Scientist: The target is an MbtH family NRPS accessory protein from Streptomyces: MTDTPTDDQRMRVLINDEEQHAIVPEDFPAPAGWQESGFAGGVDACERWVEEHWPDIRPRSVREAIAAARTGTTGTI

The starting antibody Fv, with its heavy chain (HC) and light chain (LC) each numbered sequentially, is: VH: QVQLQESGPGLVKPSETLSLTCAVSGYSISSGGDWGWIRQPPGKGLEWIGSIIFPAIPSYNPSLKSRVTISVDTSKNQFSLKLSSVTAADTAVYYCAGSLGFGTPFDNWGQGTLVTVSS VL: QSVLTQPPSVSAAPGQKVTISCSGSSSNMEKDVVSWYQQLPGTAPKLLIYDDLLRASGIPDRFSGSKSGTSATLGITGLQTGDEADYYCGTLSRKRRTVFGGGTKLEIK

This is the structural model for those sequences.
């Protein structure tokens, strides 16, 4: 019944140090390790914003390790 | 040392609602996370039922979503599954699972509980 | 929605290596991250690999994961009799939707 937030519910996008993204209610305190992106809106707007700004959902450290391996530099775990 | 434990009736009659609870210890659900239910019919593979990113966003398997509700009770540090209108096809081992990192898959699982749907 | 396809079974002798494949589609496998789970008989699944290639805590480096295009692979080297289990791939989307493959039974000689 209330399984999915409506477009009227105000949400915001949080980002962590691994550049992972989460959509939470606008008034929910950010958990430890998460910071405001500066974007807020309805759920559909937040989903579109996240899709645009988070094209590779692997953690930043993983993406950097893959990039290092392509240049012949051994990446970290 | 996060631990998850399923509880609920092991036998449910057809057309009734299957109701399970997962108790979480070693981590507060109110701190966030992704809390989910997965089932496995006897001798078959895993099927994701759905999950909820506390505090907000449920996500459900499209094939089940009309019958599924997942909810959180922060005062008891528990999350729950309700699956309505069950049939024999819903007989399975039901697992609860948790992910403490947003975007991380389920890294903590309960031991599973068999629910049989039978008259 | 695309089904993740795994071979029903694979087998190898102790000490050898094996790979288990997981095939999806360009619309989900390429955009989603892949995880791998081990399910020993009578137990809950255990996470082995996540985010395509990262090992979960406590998982030895003889387990490895990779993804290319619409296909992902779990590699296991130095096979031990205790590795006999069912192995599942799974995808996780940005919207937190999870899909599991059909599972692969690994038989050790």
């Amino acid at each position: 019944m209330t399984d999915t937030p409506t477009d009227d519910q105000r949400m915001r996008v949080l980002i962590n140090d691994e550049e992972q993204h989460a959509i939470v209610p606008e008034d929910f305190p950010a958990p430890a390790g998460w910071q405001e992106s500066g974007f807020a809106g309805g759920v559909d707007a937040c989903e579109r914003w996240v899709e645009e700004h988070w094209p590779d959902i692997r953690p930043r450290s993983v993406r950097e390790a893959i990039a290092a391996a392509r240049t012949g530099t051994t990446g970290t775990i | 040392q996060v631990q998850l434990q399923e509880s609920g009736p092991g036998l449910v009659k057809p057309s009734e609602t299957l109701s399970l609870t997962c108790a979480v210890s070693g981590y507060s659900i109110s701190s966030g996370g992704d809390w989910g239910w997965i089932r496995q019919p006897p001798g078959k593979g895993l099927e994701w039922i759905g999950s909820i990113i506390f505090p907000a966003i449920p996500s459900y398997n499209p094939s089940l979503k009309s019958r599924v509700t997942i909810s959180v009770d922060t005062s008891k540090n528990q999350f729950s599954l309700k699956l309505s209108s069950v049939t024999a096809a819903d007989t399975a081992v039901y697992y609860c699972a948790g992910s403490l990192g947003f975007g991380t898959p389920f890294d903590n699982w309960g031991q599973g509980t068999l629910v049989t749907v039978s008259s | 929605q695309s089904v993740l396809t795994q071979p029903p079974s694979v087998s190898a002798a102790p000490g050898q290596k094996v790979t288990i494949s997981c095939s999806g589609s360009s619309s989900n496998m390429e955009k989603d991250v892949v995880s791998w789970y081990q399910q020993l008989p009578g137990t809950a699944p255990k996470l082995l690999i996540y985010d395509d290639l990262l090992r979960a805590s406590g998982i030895p480096d003889r387990f490895s994961g990779s993804k290319s295009g619409t296909s992902a692979t779990l590699g296991i080297t130095g096979l031990q009799t205790g590795d006999e289990a069912d192995y599942y791939c799974g995808t996780l989307s940005r919207k937190r939707r999870t899909v599991f493959g059909g599972g692969t039974k690994l038989e050790i000689k």

Colleague: All structures and binding outcomes here are computed predictions, with no experimental measurements behind them.

Scientist: What does HC T104N do?

Colleague: Predicted binding is reduced, so the starting design remains the parent sequence. HC T104, in CDR-H3, has no consistent contact with the target, and with asparagine the complex cannot be modelled reliably. The contacts do not explain the decline.

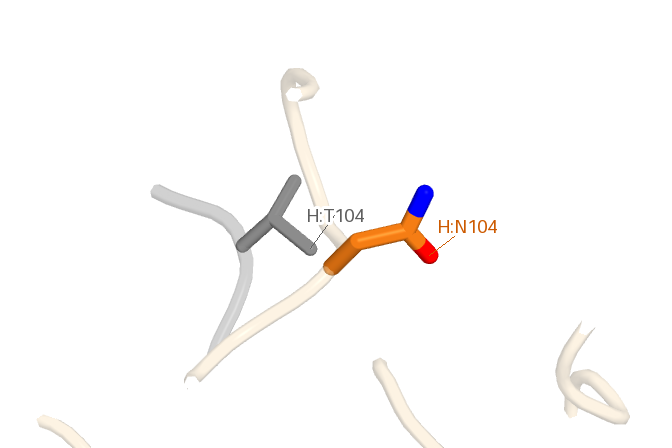
HC T104N on the earlier design's pose, with the old side chain gray and the new one orange; target residues, blue in close-ups, are too distant to appear here. The close-ups each come from a single predicted structure, whose polar contacts are dashed; a bond that most other predictions lack is treated as absent in the text.

Scientist: What about LC L53I, in CDR-L2?

Colleague: Predicted binding is improved, and this variant becomes the parent sequence. Leucine rests against target V62 and I66, a hydrophobic patch on a helix. Isoleucine keeps only V62, the pose shifts, and LC D52 loses its salt bridge to target R58. The side chain remains suitably nonpolar, but these losses offer no clear reason for the gain.

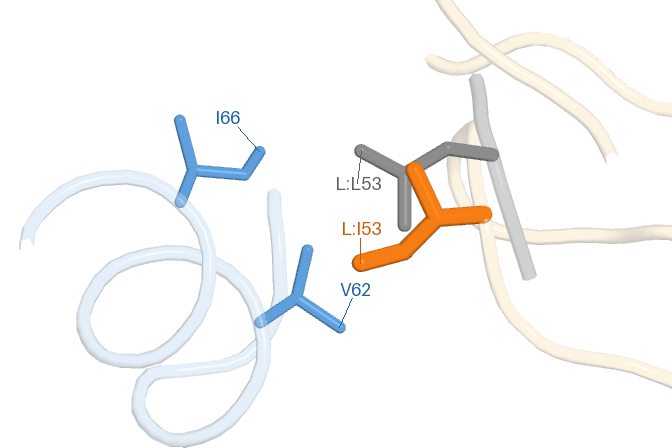
LC L53I with target V62 and I66.

Scientist: And LC I53W at the same position?

Colleague: That variant is predicted to bind far worse. Isoleucine lies against target V62, whereas tryptophan leaves the binding arrangement uncertain. Since both leucine and isoleucine are accommodated, the large indole ring is probably too bulky beside this helix.

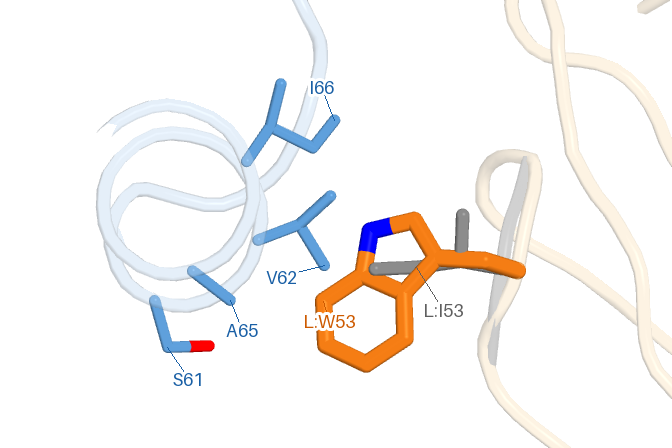
LC I53W on the earlier design's pose, with target S61, V62, A65 and I66.

Scientist: How does HC F102Y fare?

Colleague: It is predicted to be harmful. In the parent sequence, this CDR-H3 phenylalanine sits against target P31 and W34. Tyrosine retains W34 but loses P31 as the pose moves. Its added hydroxyl may be awkward to bury against these largely nonpolar rings.

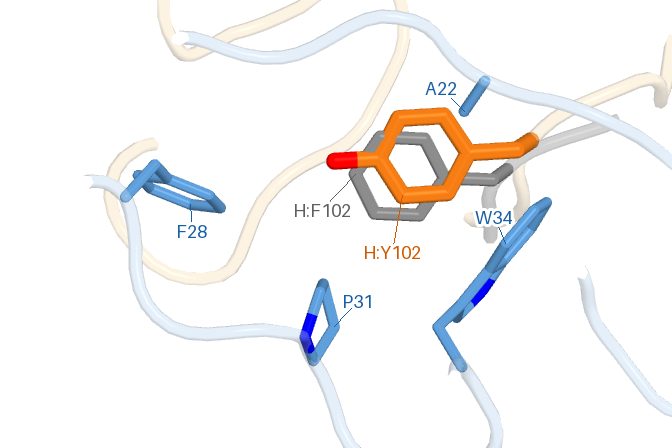
HC F102Y with target A22, F28, P31 and W34.

Scientist: What happens with LC D51S?

Colleague: Predicted binding is essentially unchanged, and the parent sequence keeps aspartate. Both residues contact target P59 from CDR-L2. That suggests the negative charge is dispensable here, and another short polar side chain can serve.

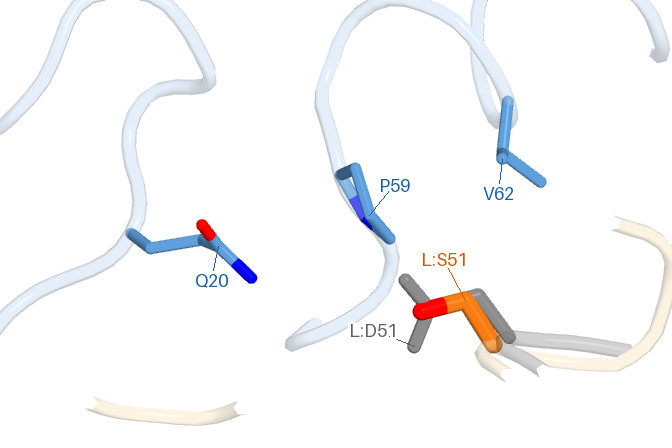
LC D51S with target Q20, P59 and V62.

Scientist: In CDR-L1, what does LC V33I do?

Colleague: Predicted binding is sharply reduced. Valine nestles against target I57 and R58, while the isoleucine variant has no dependable placement on the target. Isoleucine is only a methylene group larger, so I infer a tight fit with little spare room.

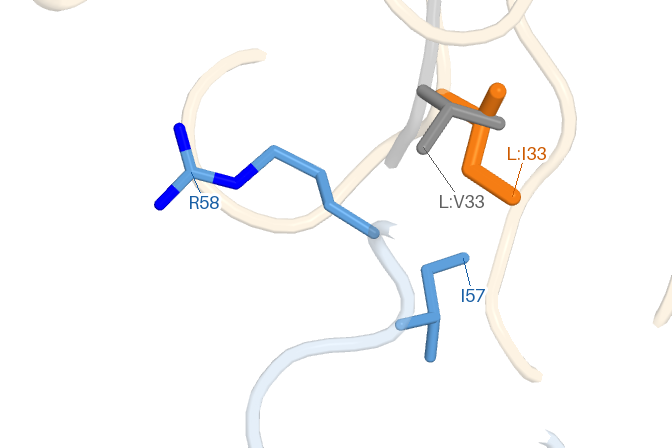
LC V33I on the earlier design's pose, with target I57 and R58.

Scientist: And LC S93K, in CDR-L3?

Colleague: This replacement is predicted to be very harmful. Serine just grazes target I57, and with lysine the modelled complex is unreliable. A long, charged side chain may be hard to accommodate next to that hydrophobic residue.

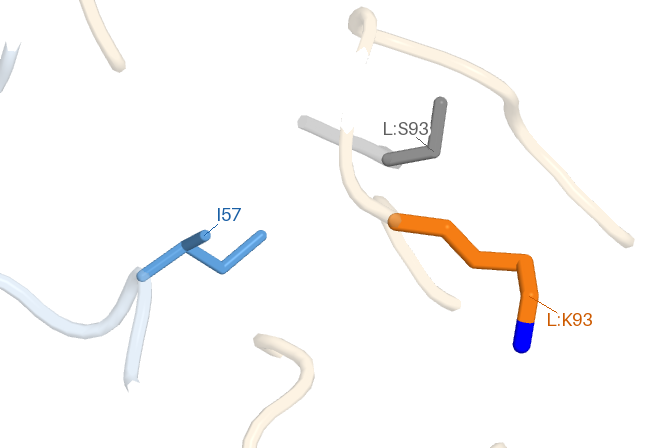
LC S93K with target I57.

Scientist: What about its neighbor, with LC L92D?

Colleague: The variant is predicted to bind worse. Leucine and aspartate each make only glancing contact with target I57, so the contacts leave the result unexplained. Possibly leucine helps support CDR-L3 in a way a short, charged residue cannot.

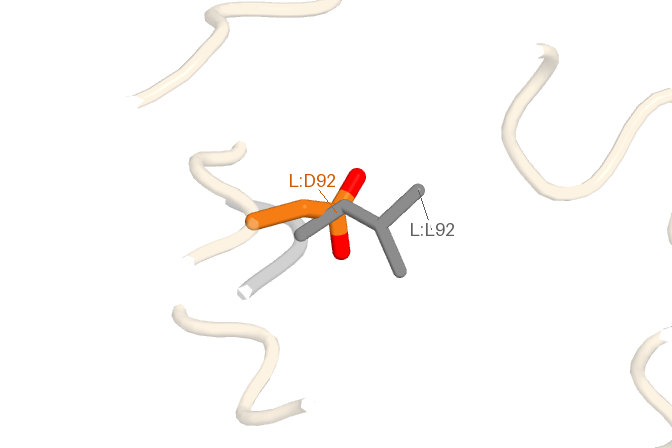
LC L92D, with no target residue near enough to be drawn.

Scientist: How does LC S93Q compare with the parent sequence?

Colleague: Predicted binding is greatly reduced. Serine's light touch on target I57 gives way to a complex with no trustworthy arrangement. Glutamine is neutral, so charge alone cannot account for both this and the lysine result. Size is the likelier common cause.

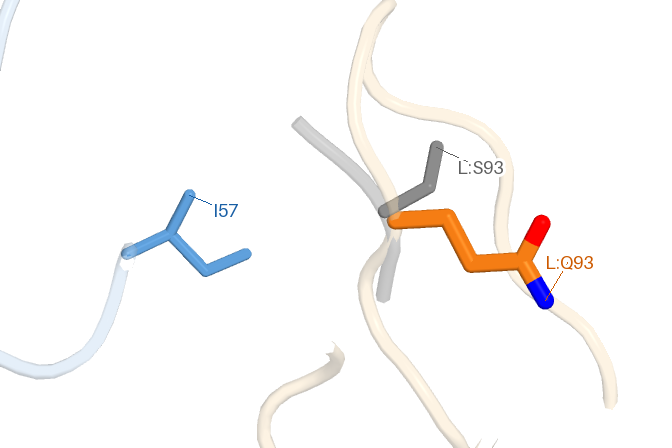
LC S93Q on the earlier design's pose, with target I57.

Scientist: What comes of LC D51E?

Colleague: It is predicted to bind much worse. Aspartate sits against target P59, but the glutamate variant cannot be placed with confidence. Glutamate preserves the charge and adds length, while the tolerated serine removes the charge and stays short. Length therefore seems to matter more than charge.

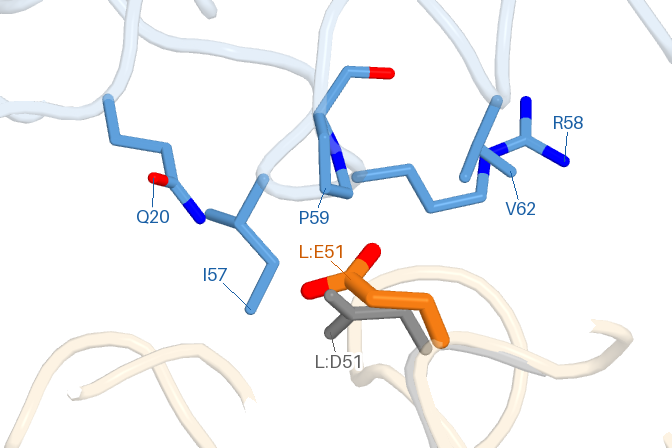
LC D51E on the earlier design's pose, with target Q20, I57, R58, P59 and V62.

Scientist: What does LC R94W do in CDR-L3?

Colleague: It is predicted to be harmless but brings no gain, so arginine stays. Arginine lies along target V50, E51, W54 and I57 and hydrogen bonds to the backbone of target W54 and P55. Tryptophan keeps that packing and also reaches target I23 and E47, but gives up the hydrogen bonds. Broader packing plausibly offsets the lost polar interactions.

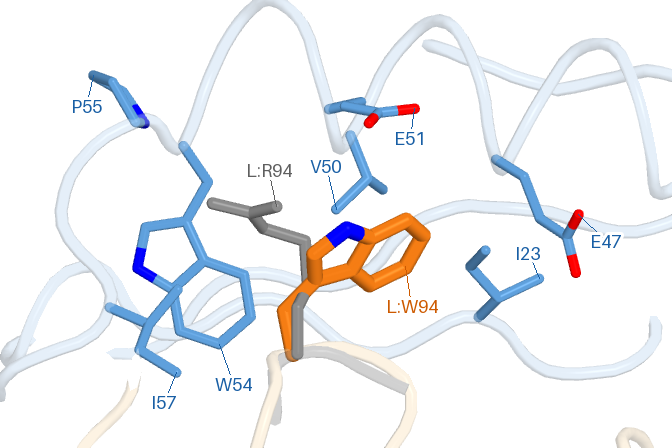
LC R94W with target I23, E47, V50, E51, W54, P55 and I57.

Scientist: And LC D32G?

Colleague: Predicted binding stays about the same, and the replacement is not carried forward. This CDR-L1 position only brushes target I57, whether it holds aspartate or glycine. The side chain apparently contributes little.

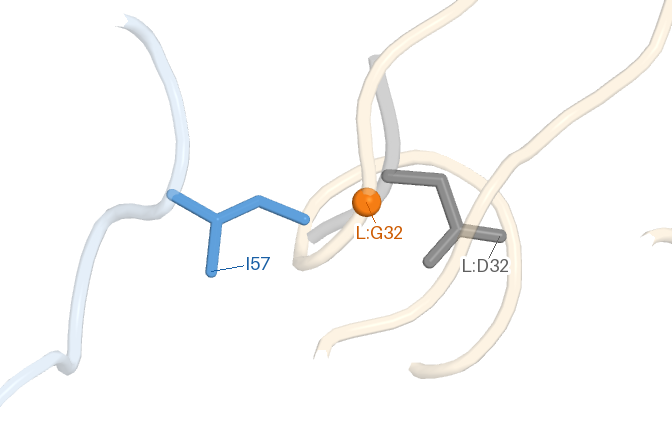
LC D32G with target I57.

Scientist: How does LC S93T turn out?

Colleague: Predicted binding is reduced, though less severely than with lysine or glutamine. Serine skims target I57, while the threonine variant's pose is too uncertain to interpret. Even an added methyl group seems unwelcome, which fits a cramped site or a loop shape that depends on serine.

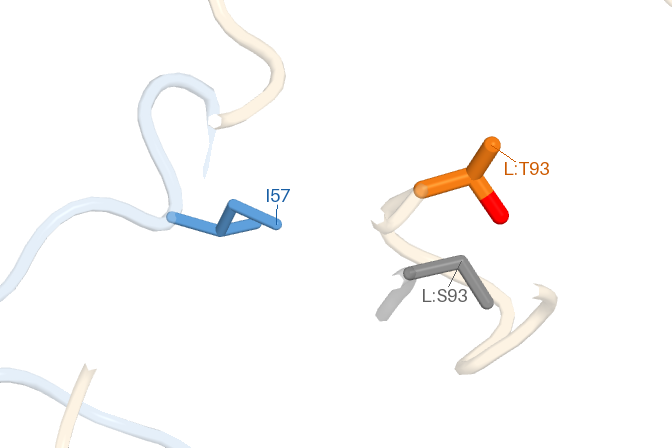
LC S93T with target I57.

Scientist: What about HC P55S, in CDR-H2?

Colleague: Predicted binding is greatly improved, and this becomes the parent sequence, with LC L53I retained. Proline rests on target P25 and F28, whereas serine makes no lasting contact. The pose shifts, however, and neighboring HC F54 now lies against target A22, V24 and P31. Meanwhile, LC D51 loses target P59 and LC I53 loses target V62. Removing proline's rigid ring may let the loop present HC F54 to this hydrophobic surface, outweighing those losses.

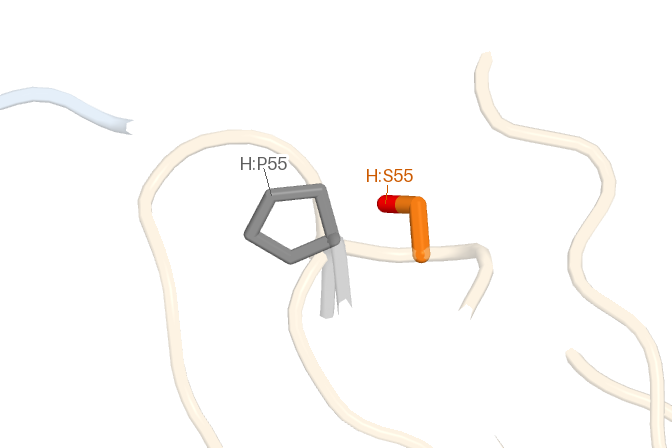
HC P55S with the old binder laid onto the new pose and no target residue near enough to be drawn.

Scientist: What does HC P58T do in that same loop?

Colleague: It leaves predicted binding essentially unchanged, so proline stays. Proline has only a faint contact with target D3, and threonine has no persistent one. Elsewhere, LC R94 gains packing against target P55, without evident benefit. HC position 58 looks peripheral in this pose.

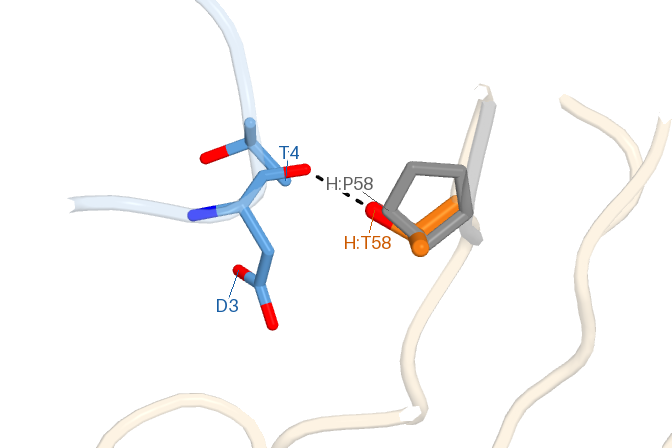
HC P58T with target D3 and T4.

Scientist: And HC G103F, in CDR-H3?

Colleague: The variant is predicted to bind about as well as the parent sequence, which is kept. Glycine scarcely reaches target Q20, while phenylalanine settles against target H21 and W54. However, adjacent HC F102 loses its packing against target Q20 and A22, so the gain and loss may cancel.

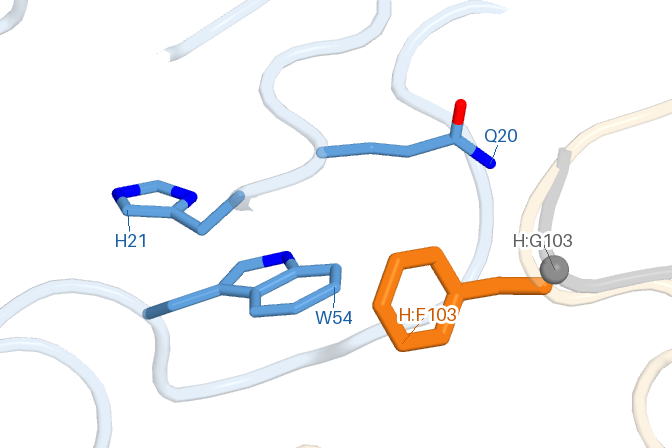
HC G103F with target Q20, H21 and W54.

Scientist: What happens with LC V33W?

Colleague: It is predicted to be strongly harmful, and valine stays. Valine still fits against target I57 and R58, but tryptophan yields no reliable arrangement. Together with the isoleucine result, this suggests that extra hydrophobic bulk has nowhere to go.

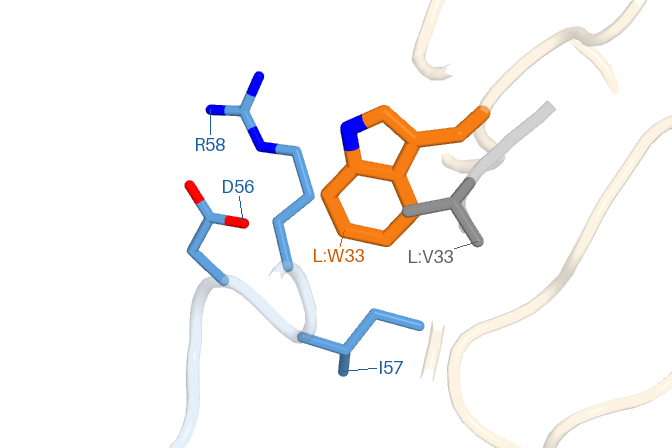
LC V33W with target D56, I57 and R58.

Scientist: Which design is best overall?

Colleague: The one carrying LC L53I + HC P55S. It is predicted to bind far better than the starting design, with moderate confidence in the modelled interface. Its sequence is: VH: QVQLQESGPGLVKPSETLSLTCAVSGYSISSGGDWGWIRQPPGKGLEWIGSIIFSAIPSYNPSLKSRVTISVDTSKNQFSLKLSSVTAADTAVYYCAGSLGFGTPFDNWGQGTLVTVSS VL: QSVLTQPPSVSAAPGQKVTISCSGSSSNMEKDVVSWYQQLPGTAPKLLIYDDILRASGIPDRFSGSKSGTSATLGITGLQTGDEADYYCGTLSRKRRTVFGGGTKLEIK

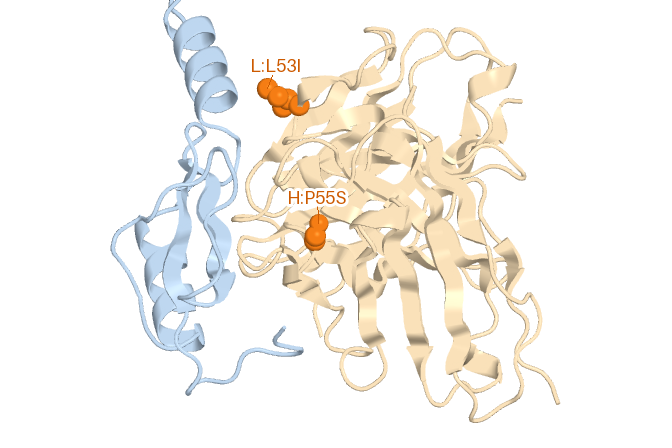
The whole final complex, with the target pale blue, the binder pale orange and the side chains of LC L53I + HC P55S as orange spheres.

Scientist: What does this target want from a binder?

Colleague: The predictions favor aromatic HC side chains on the hydrophobic surface formed by the target's strand and the loop after it. In the final model, HC F54 covers target A22, V24, F28, P31 and W34. HC A56 and I57 join it around target F28. HC F102 lies against target Q20, H21, A22 and W34 and makes a backbone hydrogen bond to Q20. Phenylalanine is preferred to tyrosine there. Serine is preferred to proline at HC position 55, probably for its effect on HC F54.

On the LC side, V33 meets target I57 and R58, while the aliphatic LC I53 and L54 meet target I66 and V62, respectively. LC position 94 suits a large side chain spanning target V50, E51, W54 and I57, either arginine or tryptophan. Modelled salt bridges join LC K31 to target E51, LC K95 to target E47 and, as at the start, LC D52 to target R58, although no variant isolates their value.

Scientist: And what should a designer avoid?

Colleague: The predictions disfavor enlarging LC V33 or S93, lengthening LC D51, and placing tryptophan at LC position 53 or aspartate at LC position 92. Even conservative replacements can reduce predicted binding, and new contacts may bring nothing when others are lost. Overall, the predictions favor compact side chains at LC positions 33, 51 and 93, near target I57 to P59, and HC loops that lay their phenylalanines against the target's hydrophobic surface.